A tyrosine on one of the target's helices marked the binding site, flanked by a serine and a histidine and lying near a patch of leucines and alanine. The target was a phage integrase family site-specific recombinase from Dehalococcoides, possibly a single domain of it, and the binder was a nanobody. All structures and binding effects were computed, not measured, and may be mistaken.

Target: MSYRLSTQKSHDCSNIASYLLTAENNLEKSLASFLLVCKVGQLSPATIHNYSYMVGKFIAFCSRNGVIKPPQITQLVVCLFIQELQETNSAQSVLDYFKQVRRFINWLIENDQITTYPLKNIRLPKVPRKIIQPFNKEQC

Starting nanobody: EVQLVESGGGLVQAGGSLRLSCVASGIILSSYNTAWYRQPPGNERDWVATIHLIVTIDADSVKGRFTVSRDNAKNTLYLQMNSLEPEDTATYYCWDQGYSIWGQGTLVTVSS

The predicted pose of the binder on its target:
Amino acid sequence: MSYRLSTQKSHDCSNIASYLLTAENNLEKSLASFLLVCKVGQLSPATIHNYSYMVGKFIAFCSRNGVIKPPQITQLVVCLFIQELQETNSAQSVLDYFKQVRRFINWLIENDQITTYPLKNIRLPKVPRKIIQPFNKEQC
Amino acid sequence: EVQLVESGGGLVQAGGSLRLSCVASGIILSSYNTAWYRQPPGNERDWVATIHLIVTIDADSVKGRFTVSRDNAKNTLYLQMNSLEPEDTATYYCWDQGYSIWGQGTLVTVSS
Repeated sequence: MSYRLSTQKSHDCSNIASYLLTAENNLEKSLASFLLVCKVGQLSPATIHNYSYMVGKFIAFCSRNGVIKPPQITQLVVCLFIQELQETNSAQSVLDYFKQVRRFINWLIENDQITTYPLKNIRLPKVPRKIIQPFNKEQC
Repeated sequence: EVQLVESGGGLVQAGGSLRLSCVASGIILSSYNTAWYRQPPGNERDWVATIHLIVTIDADSVKGRFTVSRDNAKNTLYLQMNSLEPEDTATYYCWDQGYSIWGQGTLVTVSS
């Protein structure tokens, strides 16, 4: 590993590290950090865009409901998000959103941004190959 | 009151360059994901590029040719488009995720 490459990467990594160190309990910064980790992990742009779009929609929903820091995410706010999605989305699309949001929340746990798992009592609905059932409030 | 206004579109020859601007009012772009989309004539709207804080993500179809950036002081999103091809002909839209709003669009026509 060359020292010059480390220096250039260190400057870029220093900017990333500085951003991550200041990625306080703000969900927008947490999402940006998550997307950056996905980009470094060489996930496809389409995959990263999908996370950005779907988790970003969740973060925007949270913000409108006064949830701006990771520890404020509750089972209730996730259920309310799912209900809003069900008004305009197919059951498969709702499931896709939930899976993306779950991946982000798992990442928050893995990175010590939250200590309580807010999805503990939320069961993922089973989607048969041909029949798609919406996520309903009895499962919350 | 909350608006996104695109500008900078026009007619350009293949191989040329354009810079699109999207000026936001009523929101602060640095607080939300913002993106460029395009709708080619007679086709569906396609994602082009996204910026979230310091992270940028570009669609494969424009990778290496287009650059998204943001000027926070001017509350403006940019799309620098280089090496334009006729297939880039589309109406280009700015989109803000926080308010789920679109701009009116700016037409880019690339002639051969």

Numbering runs sequentially along each chain, not by an antibody scheme. Residues belong to the binder unless identified as the target's.

## Mutant 1

S100G was predicted to match the running best, the starting design. Neither serine nor glycine at this CDR3 position held a steady contact. I54 lost its packing against target Y19 at no evident cost, and the edit was not kept.

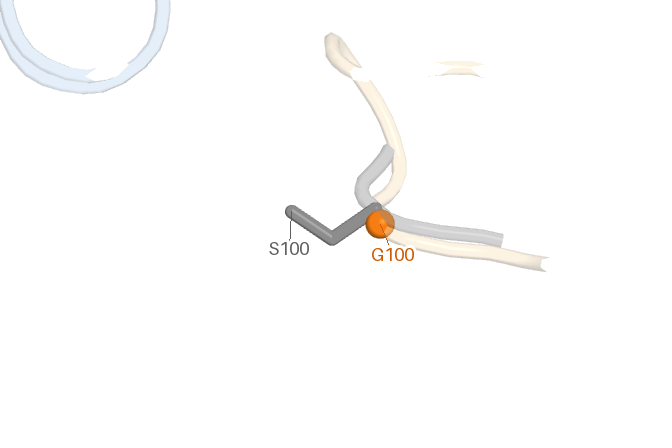
S100G, with no target residue near enough to draw; close-ups show old side chains in gray, new ones in orange and target residues in blue. In every panel, a dashed line is a polar contact in that particular model; the description keeps to bonds found in a majority of the models.

## Mutant 2

With S31R/N33T/Q97N, the binder was predicted to bind far more strongly. In CDR1, R31 only grazed target E28, as serine had, while T33 replaced hydrogen bonds to target S52 with packing. In CDR3, the shorter N97 kept the hydrogen bond to the backbone of target Y53 and packed against that residue instead of target G56.

Elsewhere, S100 gained a hydrogen bond to target K57 and I54 reached target L20, while V55 left target L35. A closer fit along the helix may explain the gain, though no edit was isolated. All three were carried forward.

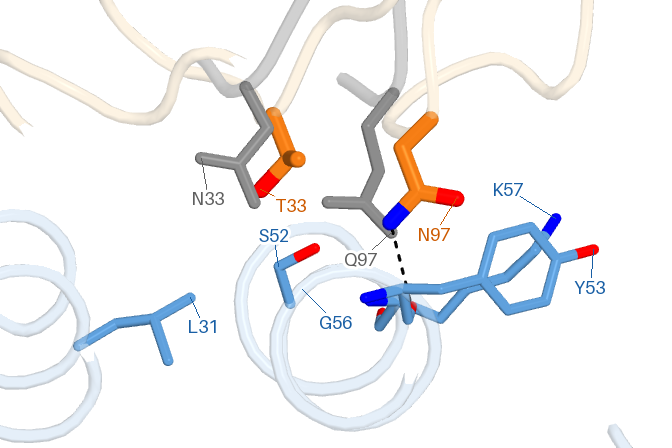
Q97N and N33T beside target S52, Y53, G56 and K57.

## Mutant 3

T33I reduced predicted target engagement relative to the running best. Isoleucine still packed against target S52 and also reached target L31, so lost contacts did not explain the decline. The position may suit a smaller, partly polar side chain, and threonine stayed.

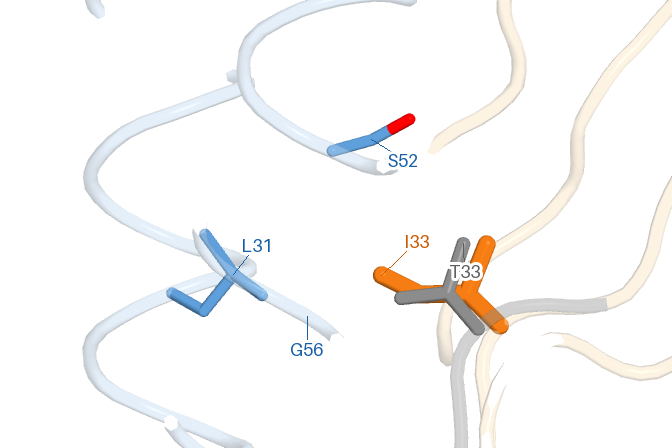
T33I beside target L31, S52 and G56.

## Mutant 4

T33E/N97Y/G98N was predicted to fall far below the running best. No reliable binding mode emerged. The edits put a charge where T33 had met target S52, a ring where N97 had bonded to target Y53, and a side chain on G98, whose backbone had bonded to target R64. Any of these could have disturbed the fit.

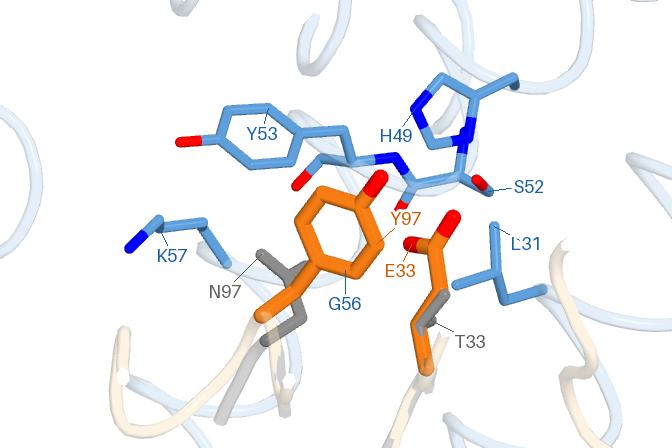
N97Y and T33E, overlaid on the earlier pose, near target S52, Y53 and K57.

## Mutant 5

After T50A/L53D/W95F, the binder was expected to bind far less strongly, and it could not be placed with confidence. Alanine removed the hydroxyl that had bonded to target H49, aspartate brought charge to a CDR2 position resting on target Y19, K29 and A32, and phenylalanine shrank the ring lying against target Y53. Their separate costs were unresolved.

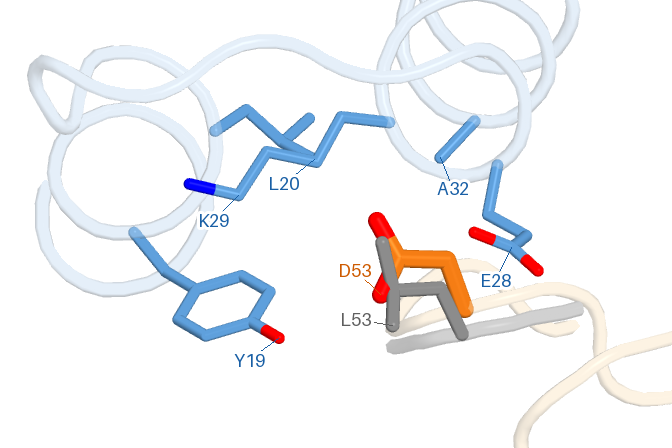
L53D, overlaid on the earlier pose, near target Y19, E28, K29 and A32.

## Mutant 6

S100N left predicted engagement comparable to the running best. Asparagine only brushed target K57, losing serine's hydrogen bond, while L53 gained packing against target E28. That bond appeared dispensable, but the edit offered no advantage and was dropped.

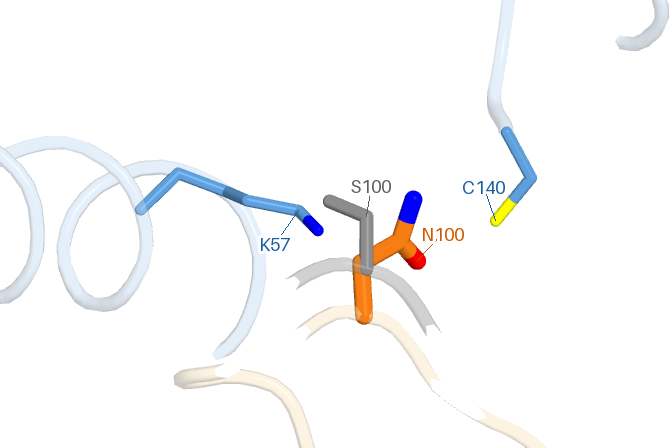
S100N near target K57 and C140.

## Mutant 7

H52L/N97Y/G98N was predicted to underperform the running best by a wide margin, with no dependable pose. In CDR2, H52 had bonded to the backbone of target E28 while packing against target L31, A32 and L35, and a leucine side chain cannot form that bond. However, both CDR3 edits also occurred in mutant 4, so H52L could not be singled out.

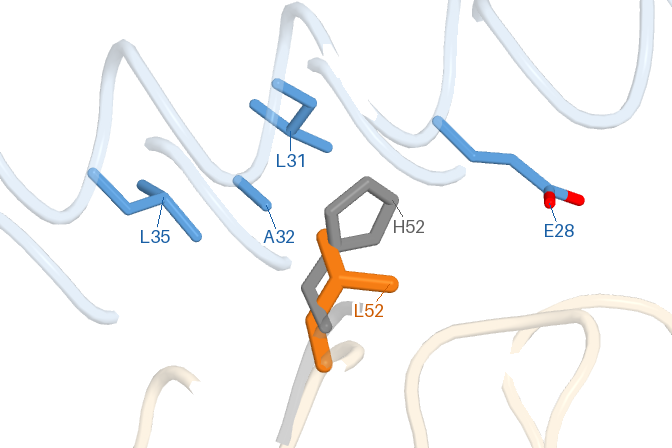
H52L beside target E28, L31, A32 and L35.

## Mutant 8

Edited by I54V, the binder was predicted to bind about as strongly. Isoleucine had packed against target I16 and L20, whereas the shorter valine only skimmed target I16 and Y19. This CDR2 contact seemed to contribute little, and the running best stood.

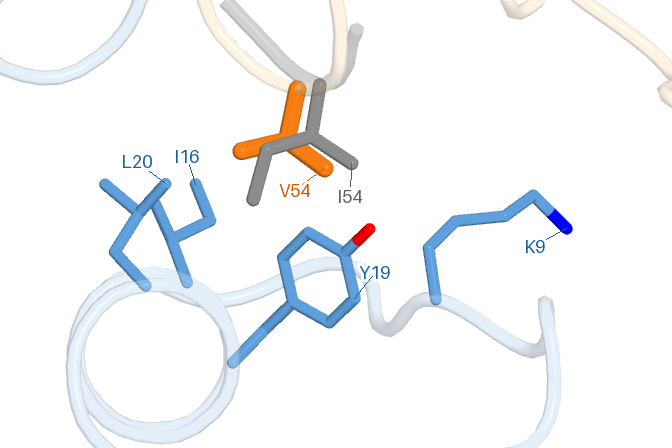
I54V near target I16, Y19 and L20.

## Mutant 9

L53W/V55L/G98F sharply reduced predicted engagement. W53 exchanged target Y19 for L20, and L55 moved from target A32 to L35 and L36. F98 packed against target A60 and R64 but lacked glycine's backbone bond to the latter, and I54 lost target L20. Together, the larger hydrophobic side chains may have crowded the interface.

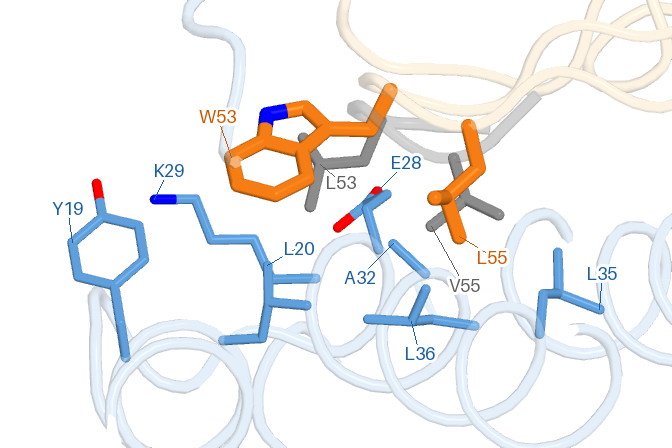
L53W and V55L against target L20, K29, A32, L35 and L36.

## Mutant 10

R31K/N97W/G98A was predicted to underperform the running best. K31 remained peripheral, and A98 kept the backbone bond to target R64. W97 preserved the bond to target Y53 and added packing against target H49, while I54 lost target L20. The contacts gave no clear cause, although tryptophan was the largest change in size.

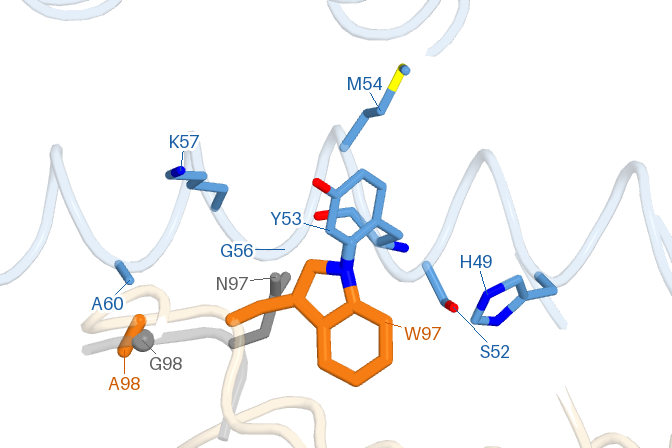
N97W and G98A near target H49, Y53, K57 and A60.

## Mutant 11

With I57Q/D58G/N97Q, binding was expected to be far weaker, and the pose was uncertain. Glutamine replaced the CDR2 isoleucine that had packed against target P45 and I48, and glycine replaced an aspartate that had scarcely met the target. Because Q97 had been accommodated in the starting design, the lost hydrophobic contact was a plausible but unproven cause.

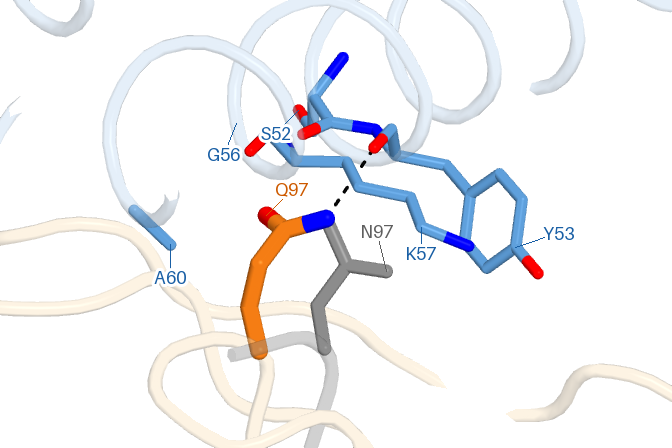
N97Q near target S52, Y53, G56 and K57.

## Mutant 12

L53S gave predicted engagement similar to that of the running best. Serine traded packing against target Y19, K29 and A32 for a hydrogen bond to target Y19. The position evidently did not require a hydrophobic residue, but leucine was retained.

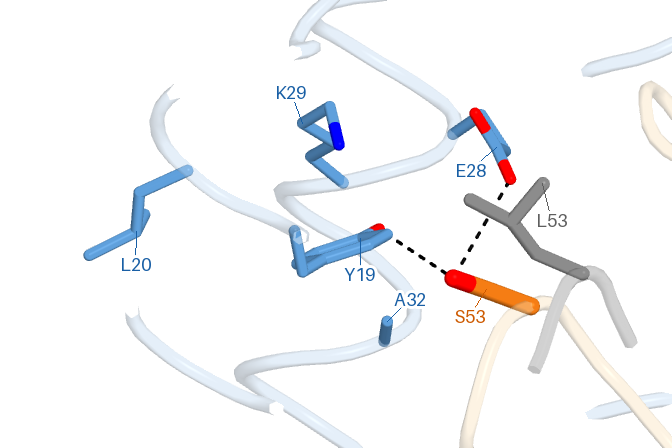
L53S near target Y19, K29 and A32.

## Mutant 13

Y32G was predicted to outperform the running best. The CDR1 tyrosine had packed against target A60, whereas glycine merely grazed target E28. The new contacts arose elsewhere: H52 added packing and a further hydrogen bond to target E28, and N97 added a backbone bond to target K57. Removing the ring may have let the neighbouring loops settle closer. The edit was carried forward.

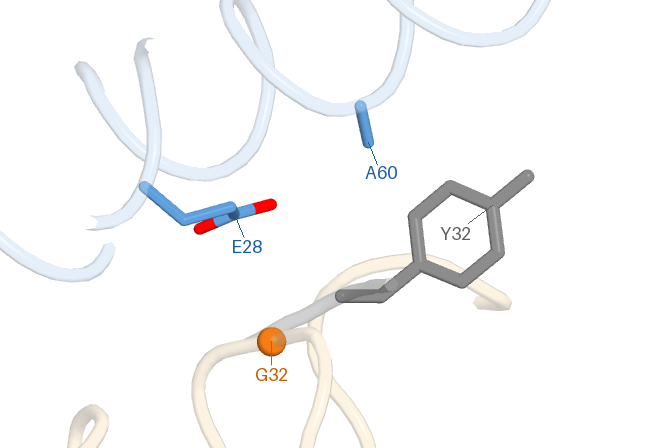
Y32G with target E28 and A60.

## Mutant 14

Edited by G32I/I57N/N97D, the binder was predicted to bind far less strongly, and no trustworthy pose was found. The edits restored bulk at position 32, made the contact with target P45 and I48 polar, and removed the amide donor that probably bonded to the backbone of target Y53. Each was a possible cause.

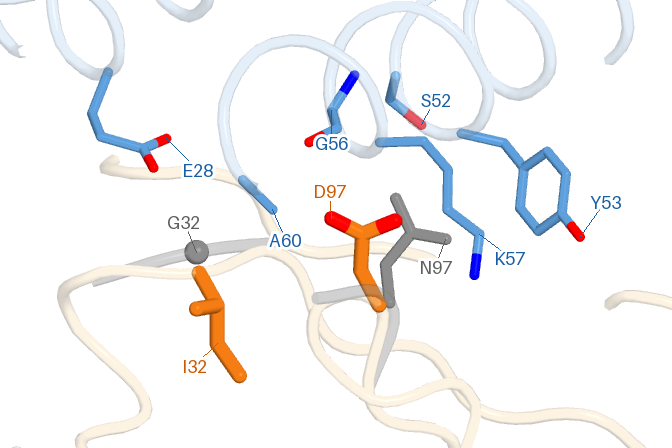
N97D and G32I, overlaid on the earlier pose, near target E28, Y53 and K57.

## Mutant 15

L53I/T56K/G98A had little net effect on predicted engagement. I53 kept leucine's contacts and added target Y19, while A98, like glycine by this stage, hardly reached the target. K56 retained the bond to target K39, which used the binder's backbone and so could survive a new side chain. H52 lost its added bond to target E28, and the set was not adopted.

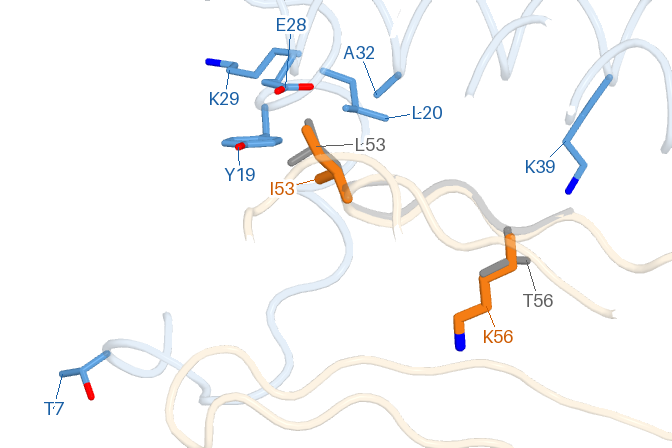
L53I and T56K near target Y19, E28, K29, A32 and K39.

## Mutant 16

H52I was predicted to fall far short of the running best. Isoleucine still packed against target L31 and A32 but lost target L35 and all contact with target E28, including the hydrogen bonds. T33 and I54 also lost packing. Histidine probably suited this spot because its ring both covers nonpolar surface and forms hydrogen bonds.

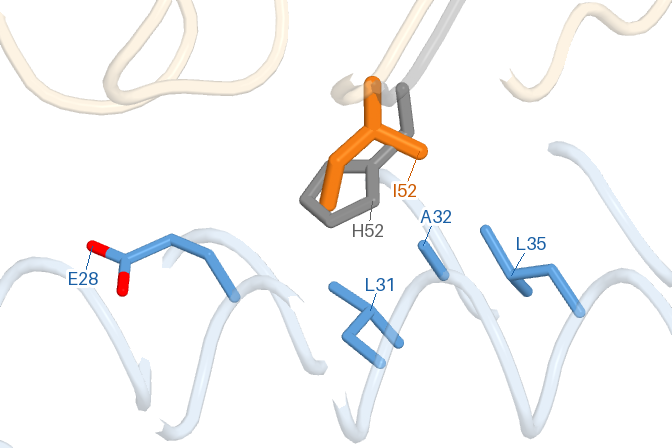
H52I beside target E28, L31, A32 and L35.

## Mutant 17

With I57Y, the binder was expected to bind far less strongly. Tyrosine kept target I48, left target P45, reached target L35 and H49, and packed against and bonded to target S52. The binder also shifted, bringing framework W47 onto target A46. The ring was probably too large to fit without displacing the nanobody.

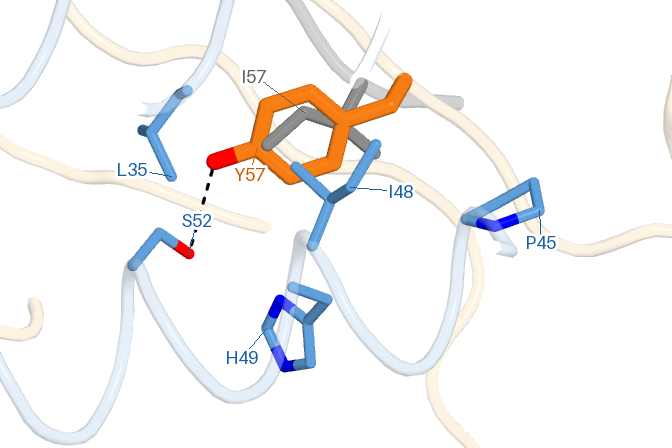
I57Y among target L35, P45, I48, H49 and S52.

## The resulting design

The best design overall was mutant 13, carrying S31R/Y32G/N33T/Q97N. It was predicted to bind far better than the start, with a confidently modelled interface.

Final nanobody: EVQLVESGGGLVQAGGSLRLSCVASGIILSRGTTAWYRQPPGNERDWVATIHLIVTIDADSVKGRFTVSRDNAKNTLYLQMNSLEPEDTATYYCWDNGYSIWGQGTLVTVSS

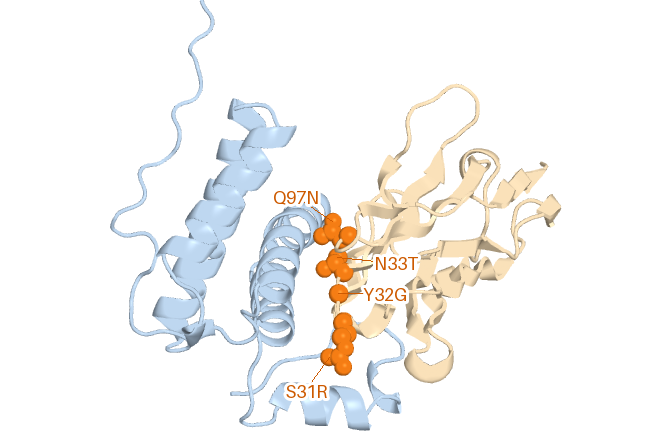
The final complex, with the target in pale blue, the binder in pale orange and side chains that differ from the start as orange spheres.

The predictions favored two CDR2 anchors: a histidine at 52, bonding to target E28 while covering target L31, A32 and L35, and a compact hydrophobic isoleucine at 57 against target P45 and I48. They also favored glycine at 32, threonine at 33 against target S52, and asparagine at 97 against target Y53 and K57, although the last two were gained only as part of a set. Y37, W47 and T50 bonded to target H49, and W95 packed against target Y53, but none was tested alone.

Positions 53, 54, 56, 98 and 100 tolerated the modest changes described. The predictions argued against an aliphatic residue at 52, isoleucine at 33 and tyrosine at 32 or 57. Less certainly, they disfavored polar residues at 57, aromatic or acidic residues at 97, and enlarging several contact residues at once.